The target is a type II toxin-antitoxin system RelE family toxin from Methanothrix sp.

Target sequence: MSRRVVIDRKALKYLSDLPEKSQRIIRELCHALAEDPFPGQGSDKELLHLEFRLYRLHVGRSFTVFYQIREEEGQIRILDIVTIEKAHKLYKHFEG

Starting minibinder sequence: MKRRESKEEKKEKLRELEKEYPKLKKKLEKLVEELEKRGDSESKELKEKIAEVALLLENMKREIEELRNGEFNSYIELQ

The predicted pose of the binder on its target:
Amino acid sequence: MSRRVVIDRKALKYLSDLPEKSQRIIRELCHALAEDPFPGQGSDKELLHLEFRLYRLHVGRSFTVFYQIREEEGQIRILDIVTIEKAHKLYKHFEG
Amino acid sequence: MKRRESKEEKKEKLRELEKEYPKLKKKLEKLVEELEKRGDSESKELKEKIAEVALLLENMKREIEELRNGEFNSYIELQ
Repeated sequence: MSRRVVIDRKALKYLSDLPEKSQRIIRELCHALAEDPFPGQGSDKELLHLEFRLYRLHVGRSFTVFYQIREEEGQIRILDIVTIEKAHKLYKHFEG
Repeated sequence: MKRRESKEEKKEKLRELEKEYPKLKKKLEKLVEELEKRGDSESKELKEKIAEVALLLENMKREIEELRNGEFNSYIELQ
């Protein structure tokens, strides 16, 4: 039974505003997580924090997709899609 | 009927998240201080780490709010 891929509504809005080619690549790679979400021999997926079930998926050289594997719910949860520039905006969000 | 995660289990999870949140926030502050010392042009790995920690904080904040308030699910199926 394959896992369902769900995405945060804000992350979906960001994805939908990207160029069409970037959208297609990111959607394709996120859907592949349903079959194989775990890091393997390649370097495109990485476990970042076990207790928070946080993983990252590199998409080319421009995007990082952060996700969780929630086996008890049968889900892969896409938490955010970021570039390096967006990292600074996320920090400012927590300041206020 | 609903899944039977006990109210005690949810309260314990909430306490753990509330305990861990300020620790992780302090880690983010230190990473940002380090980035400011180095400058932006040479710090791709540090910027990625900042993004990781900031995103984890955002997710923890959301989960805390869901546990406290029974929040509306903000996730939808990816097409």

All structures and effects on binding described here are a prediction model's estimates, and none was measured.

## Round 1: Position 59

Asn59, in the binder's second helix, was changed to Phe. The model could not place the starting design reliably, so the asparagine had no known partners.

Predicted binding became far stronger, making this the best design so far. Phe59 lay against the target's Phe52, Leu54, Phe66, Leu79 and Asp80. This patch is mostly hydrophobic, and covering it with an aromatic ring probably gave the helix an anchor that a small polar amide could not.

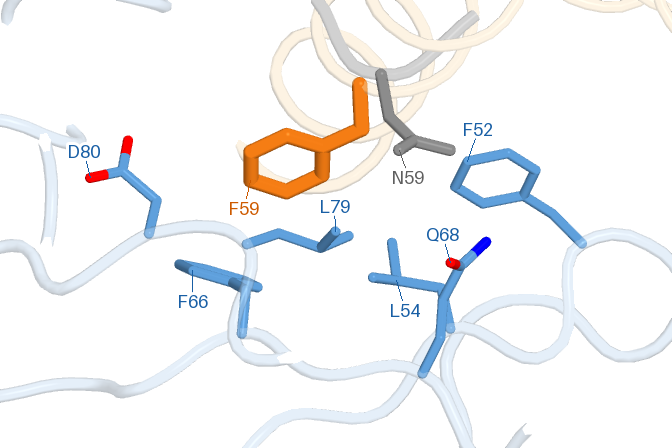
Asn59 to Phe beside target Phe52, Leu54, Phe66 and Leu79, with the old side chain in gray, the new one in orange and the target's residues in blue. Throughout, dashed lines are the polar contacts of just the one model drawn; only those that persist from model to model count as bonds in the text.

## Round 2: Positions 5, 60 and 66

The binder received Glu5 to Leu in a loop, and Met60 to Phe and Glu66 to Ser in the second helix. Met60 had touched target Phe52, while Glu5 and Glu66 had sat near the like charges of target Glu73 and Asp8, respectively.

The variant scored below the best design so far and was dropped. Leu5 and Ser66 found no stable partners. Phe60 reached target His49 as well as Phe52, but binder Phe59 lost target Phe66 and Asp80, and binder Arg62 lost its hydrogen bond to the backbone of target Leu79. A rigid ring next to the anchor may have unsettled it, though any of the mutations could have contributed.

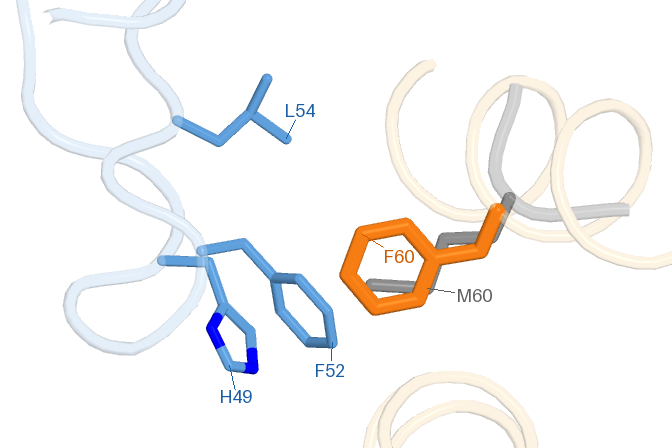
Met60 to Phe near target His49, Phe52 and Leu54, with the old binder overlaid on the new pose.

## Round 3: Position 76

Ile76, in the binder's strand, was shortened to Val. It had formed a backbone hydrogen bond with target Ile7 and rested against target Leu12.

Predicted binding was essentially unchanged, and Ile76 stayed. Val76 kept the backbone bond and touched target Arg9 instead of Leu12. Both side chains are beta-branched and suit a strand, which probably made the exchange easy to tolerate.

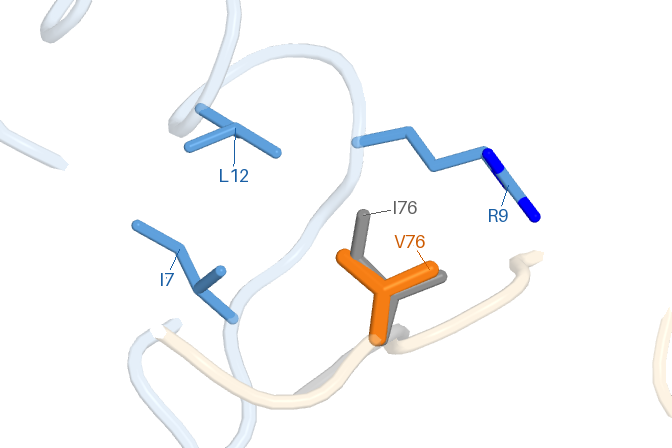
Ile76 to Val beside target Ile7, Arg9 and Leu12.

## Round 4: Positions 51 and 74

Ala51 to Ile in the binder's second helix was paired with Ser74 to Asn in a loop. Ala51 had only grazed target Ala87 and Tyr91, and Ser74 had made a backbone hydrogen bond with target Arg9.

By the model, this design was more likely to bind, and both mutations were carried forward. Ile51 settled against target Ala87, while Asn74 preserved the backbone bond. Better filling of a hydrophobic gap is a plausible explanation, but neither mutation was tested alone.

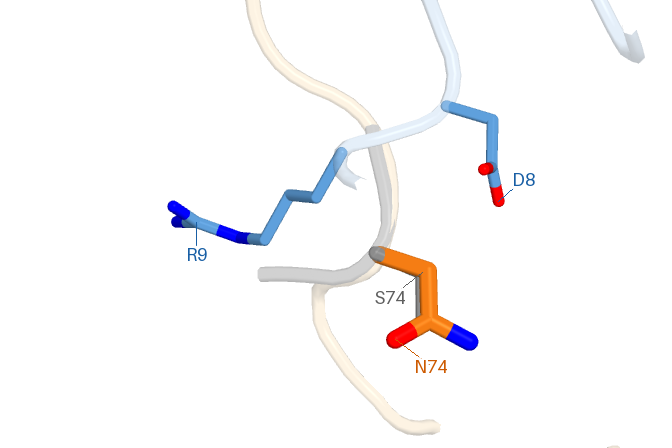
Ser74 to Asn next to target Asp8 and Arg9.

## Round 5: Positions 60 and 77

Met60 to Phe was combined with Glu77 to Met in the binder's strand. Met60 had rested on target Phe52, and Glu77 had brushed target Val5 and Val6.

Predicted binding was weaker, so neither was kept. Phe60 still touched target Phe52 and Met77 reached target Arg4, but binder Leu56 lost target Phe52 and binder Phe59 lost target Asp80. As in round 2, Phe60 came with poorer packing nearby, which suggested crowding without proving it.

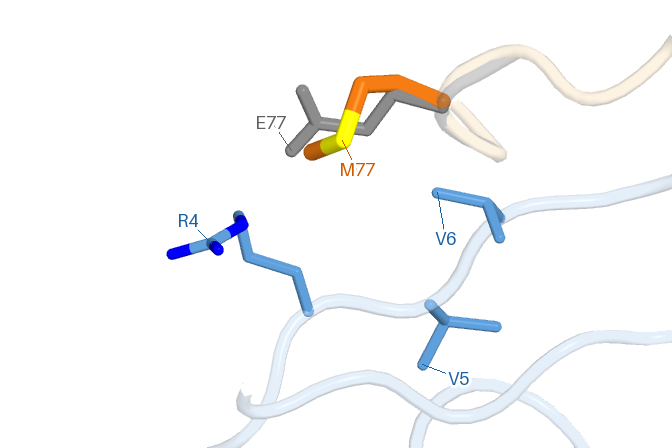
Glu77 to Met near target Arg4, Val5 and Val6.

## Round 6: Positions 20, 35 and 59

The mutations were Glu20 to Lys and Leu35 to Ala in the binder's first helix, plus Phe59 to Trp. Glu20 had scarcely reached target His49, Leu35 had leaned on target Tyr91, and Phe59 had covered the hydrophobic patch from round 1.

This design scored far below the best design so far and was discarded. The binder shifted, Lys20 and Ala35 made no lasting contacts, and Trp59 retained only target Phe52 and Leu79. The larger ring may not have fitted the patch, and losing the leucine's packing may have added to the cost.

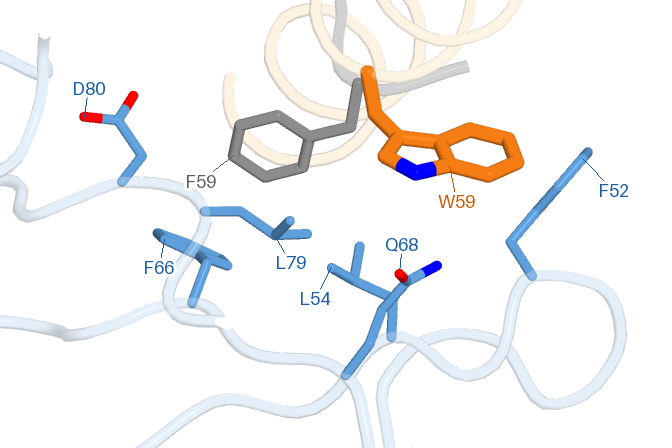
Phe59 to Trp among target Phe52, Leu54, Phe66, Leu79 and Asp80.

## Round 7: Positions 55 and 77

Leu55 to Val, in the binder's second helix, came with Glu77 to Tyr. Leu55 had touched target Phe66 and Leu90, whereas Glu77 had only skimmed target Val5 and Val6.

The model judged the variant less likely to bind, and it was set aside. Tyr77 lay against target Arg4 and Val6, but Val55 no longer reached target Leu90. The binder also moved, separating its Leu35 from target Tyr91. Valine is shorter than leucine and less suited to helices, so it may have been responsible, although the tyrosine could not be excluded.

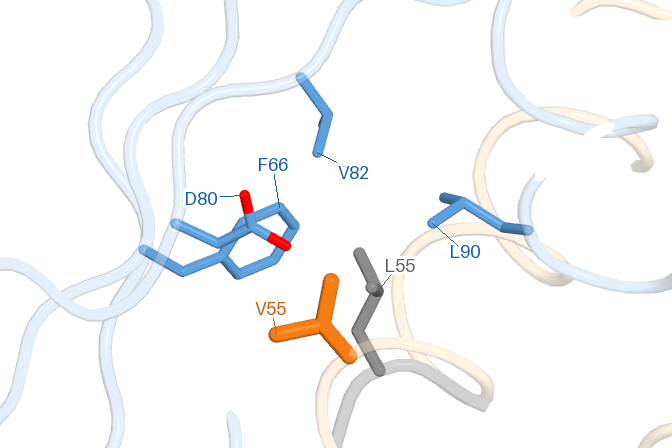
Leu55 to Val near target Phe66, Val82 and Leu90.

## Round 8: Position 25

Lys25, in the binder's first helix, was changed to Glu. It had made no persistent contact with the target.

The new design scored above its parent and became the best design so far. Glu25 had no steady partner either, so contacts did not explain the gain. The charge reversal may have acted at a distance or within the lysine-rich helix itself.

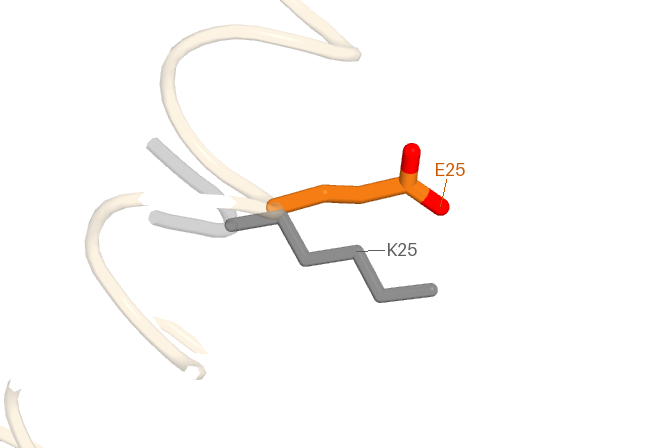
Lys25 to Glu, with no target residue close enough to be drawn.

## Round 9: Positions 52, 66 and 78

The binder received Glu52 to Gly and Glu66 to Leu in the second helix, and Leu78 to Phe just past the strand. Glu52 had touched target Leu48, and in this design Glu66 had a salt bridge with target Arg77. Leu78 had bonded to the backbone of target Val5 and nestled against Val5, Ile7 and His31.

Predicted binding was much weaker, and the mutations were dropped. Phe78 kept those contacts and extended to others, including target Leu12, Leu15 and Cys30. However, Gly52 made only glancing contacts, Leu66 lost the salt bridge, and the binder changed position. Glycine tends to destabilize helices, and that or the lost bridge may have outweighed any benefit from the ring.

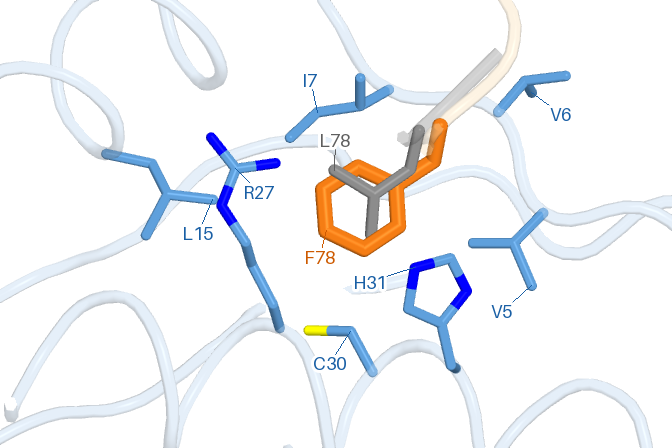
Leu78 to Phe among target Val5, Ile7, Leu15, Cys30 and His31.

## Round 10: Positions 63, 75 and 76

Glu63 to Gln in the binder's second helix accompanied Tyr75 to Leu and Ile76 to Thr in its strand. Glu63 had touched target Phe52, hydrogen-bonded to Gln68 and formed a salt bridge with Arg70. Tyr75 had spanned target Val6, Ile7, Asp8, Arg77 and Leu79, while Ile76 had met target Ile7, Arg9 and Leu12.

The result was far less likely to bind, by the model, and was not retained. The pose shifted, Gln63 had no stable partner, Leu75 lost target Ile7 and Leu79, and Thr76 kept only its backbone bond to target Ile7. Removing a charge pair and thinning the strand's packing could both have mattered.

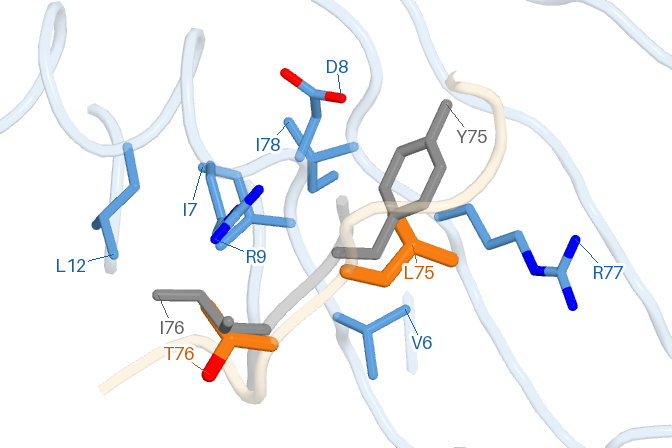
Tyr75 to Leu and Ile76 to Thr beside target Val6, Ile7, Asp8, Arg9, Leu12 and Arg77.

## Round 11: Positions 3, 24 and 48

The binder's mutations were Arg3 to Lys in a loop, Leu24 to Glu in the first helix and Glu48 to Arg in the second. Leu24 had lightly touched target His49, and the others had no regular partners.

Predicted binding was stronger, and all three entered the best design so far. Glu24 lay against target His49 and hydrogen-bonded to it. Lys3 just reached target Glu72, and Arg48 sat near the like charge of target Arg56. The hydrogen bond was the most obvious benefit, though this round could not isolate it.

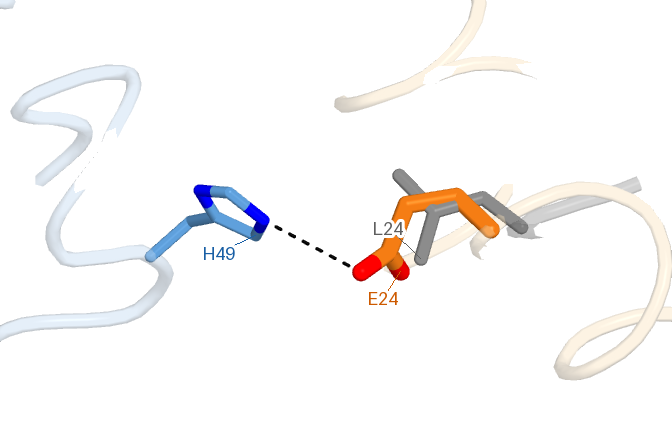
Leu24 to Glu beside target His49.

## Round 12: Position 76

Binder Ile76 to Val was tried on the updated design, where the isoleucine had bonded to the backbone of target Ile7 and touched Arg9 and Leu12.

The two designs scored about level, and isoleucine remained. Val76 lost only Leu12 from those partners, and binder Glu52 lost a salt bridge with target Arg56. Strand pairing again seemed to matter more than the extra methyl group.

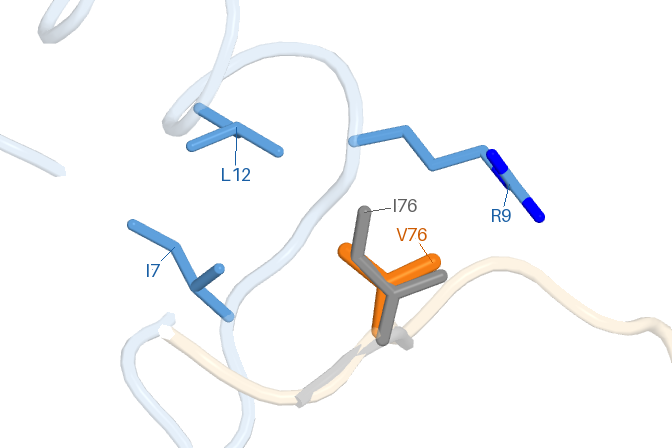
Ile76 to Val near target Ile7, Arg9 and Leu12.

## Round 13: Position 52

Binder Glu52 was shortened to Asp. It had rested on target Leu48 and formed the salt bridge with target Arg56.

Predicted binding was far weaker, so glutamate stayed. Asp52 kept both interactions, leaving no local explanation. Elsewhere, binder Glu24 lost target His49 and binder Lys47 lost target Tyr91. Aspartate has less reach and, like the glycine of round 9, favors helices less than glutamate does, so it may have strained the wider fit.

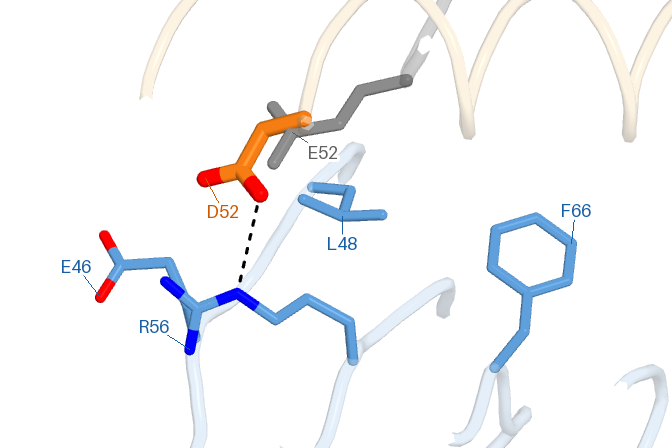
Glu52 to Asp near target Glu46, Leu48, Arg56 and Phe66.

## Round 14: Positions 58, 75 and 76

Glu58 to Ile, in the binder's second helix, was joined by Tyr75 to Leu and Ile76 to Val. Glu58 had no consistent partner, while the strand residues had the contacts described in round 10.

The variant scored well below the best design so far and was abandoned. Ile58 reached target Leu90, but Leu75 lost target Ile7 and Leu79, Val76 lost target Leu12, and binder Asn73 lost its backbone hydrogen bond to target Arg9. Since Val76 alone had been neutral, the other mutations were the likelier causes.

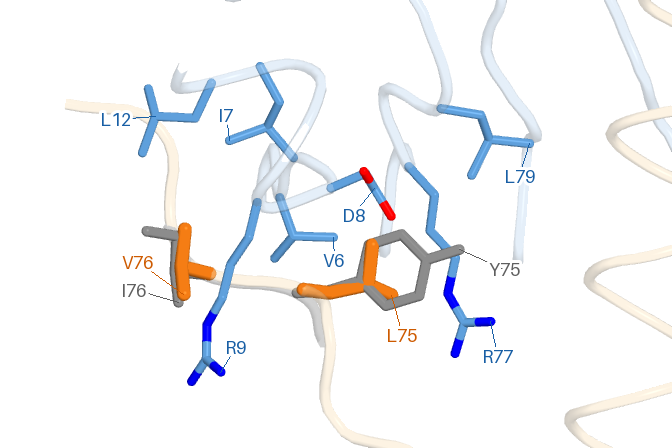
Tyr75 to Leu and Ile76 to Val beside target Val6, Ile7, Arg9, Leu12, Arg77 and Leu79.

## Round 15: Position 24

Binder Glu24, which had touched target His49 and hydrogen-bonded to it, was changed to Lys.

By the model, the mutant was less likely to bind, and Glu24 was retained. Lys24 still touched the histidine but made no hydrogen bond. This suggested that the site preferred an acidic hydrogen-bond acceptor, consistent with round 11.

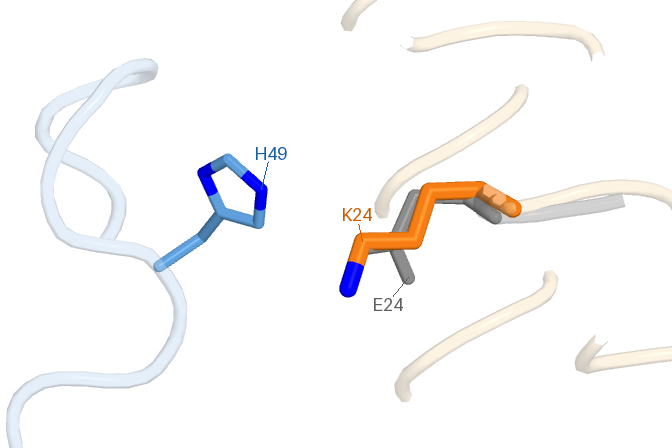
Glu24 to Lys beside target His49.

## Round 16: Positions 60 and 73

Met60 to Phe was paired with Asn73 to Gly in the loop before the binder's strand. Met60 had touched target His49 and Phe52, and Asn73 had made its backbone hydrogen bond to target Arg9.

Predicted binding weakened sharply, and both were rejected. Gly73 lost the bond, and Phe60 kept only target Phe52. Binder Glu24 also lost target His49, and binder Leu56 lost target Phe52. Crowding by the ring, a more flexible loop, or both could have been responsible.

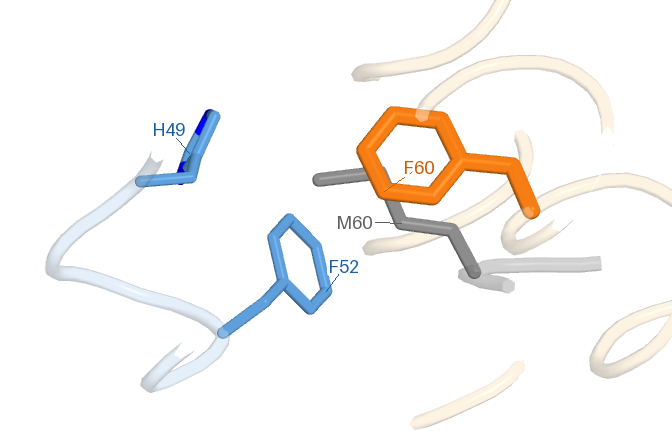
Met60 to Phe near target His49 and Phe52.

## Round 17: Positions 58 and 75

Binder Glu58 to Ile and Tyr75 to Leu were tried with Ile76 intact. Glu58 had lacked a partner, and Tyr75 had stretched from target Val6, Ile7 and Asp8 to Arg77 and Leu79.

This design scored far below its parent and was not kept. Ile58 again touched target Leu90, and Leu75 held all the tyrosine's partners except target Leu79. Every Leu75 variant had lost that contact and fared much worse, pointing to a need for the ring's reach, although the mutation was never tested alone.

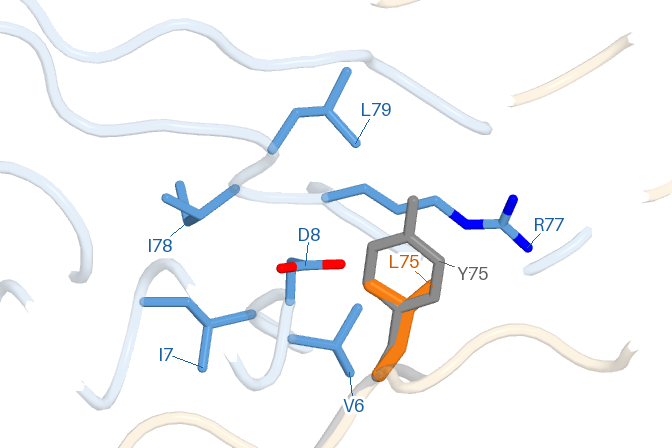
Tyr75 to Leu among target Val6, Ile7, Asp8, Arg77 and Leu79.

## Round 18: Position 55

Binder Leu55, which had sat against target Phe66 and Leu90, was changed to Glu.

The model found the mutant much less likely to bind, and leucine stayed. Glu55 kept target Phe66 but lost Leu90 and pressed against the like-charged Asp80. Binder Glu24 and Lys47 also lost target His49 and Tyr91, respectively. A carboxylate was probably costly on a hydrophobic surface beside another acid.

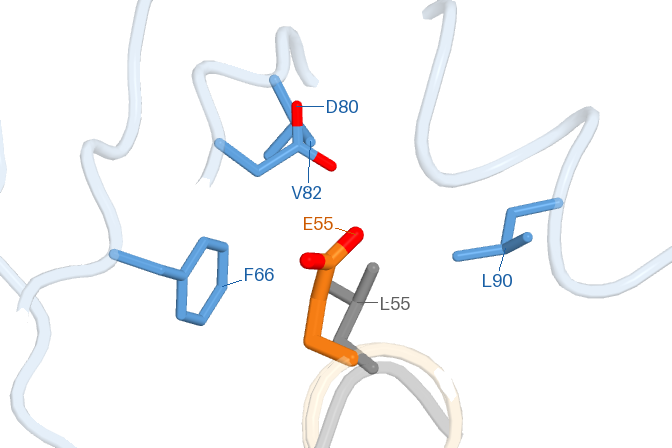
Leu55 to Glu near target Phe66, Asp80, Val82 and Leu90.

## The final design

The best design overall came from round 11: MKKRESKEEKKEKLRELEKEYPKEEKKLEKLVEELEKRGDSESKELKRKIIEVALLLEFMKREIEELRNGEFNNYIELQ

It carried Arg3 to Lys, Leu24 to Glu, Lys25 to Glu, Glu48 to Arg, Ala51 to Ile, Asn59 to Phe and Ser74 to Asn. It scored far above the starting design, and the model placed its interface with confidence.

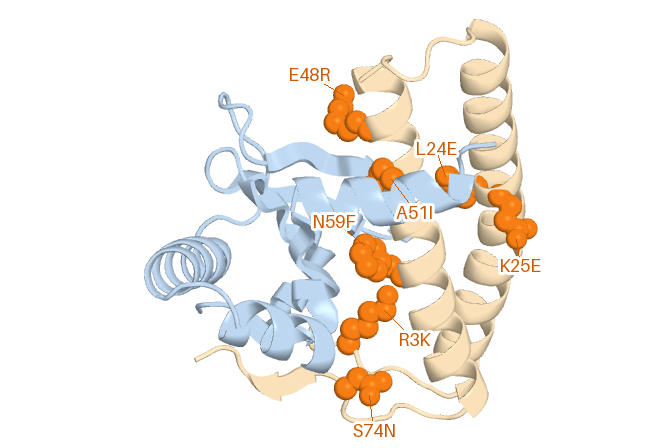
The final complex, with the target in pale blue, the binder in pale orange and side chains that differ from the start as orange spheres.

## What this target wants from a binder

The predictions favored a hydrophobic face on the binder's second helix, centered on Phe59 over target Phe52, Leu54, Phe66 and Leu79. Around it, binder Leu55 reached target Phe66 and Leu90, Leu56 and Met60 covered target His49 and Phe52, and Ile51 met target Ala87, Leu90 and Tyr91.

They also favored backbone pairing between the binder's strand region and target Val5, Ile7 and Arg9, with a broad aromatic side chain at binder position 75 and Ile or Val at 76. Among polar residues, binder Glu24 suited target His49, Glu52 paired with target Arg56, and Glu63 met target Gln68 and Arg70. Glutamate was also preferred to lysine at binder position 25, despite making no steady contact.

The clearest things to avoid, each predicted to weaken binding on its own, were Glu at binder position 55, Asp at 52 and Lys at 24. Trp59, Phe60, Val55, Leu75 and glycine at 52 or 73 were also suspect, but appeared only alongside other mutations. Added bulk and new contacts were no guarantee of a better prediction when established packing was lost.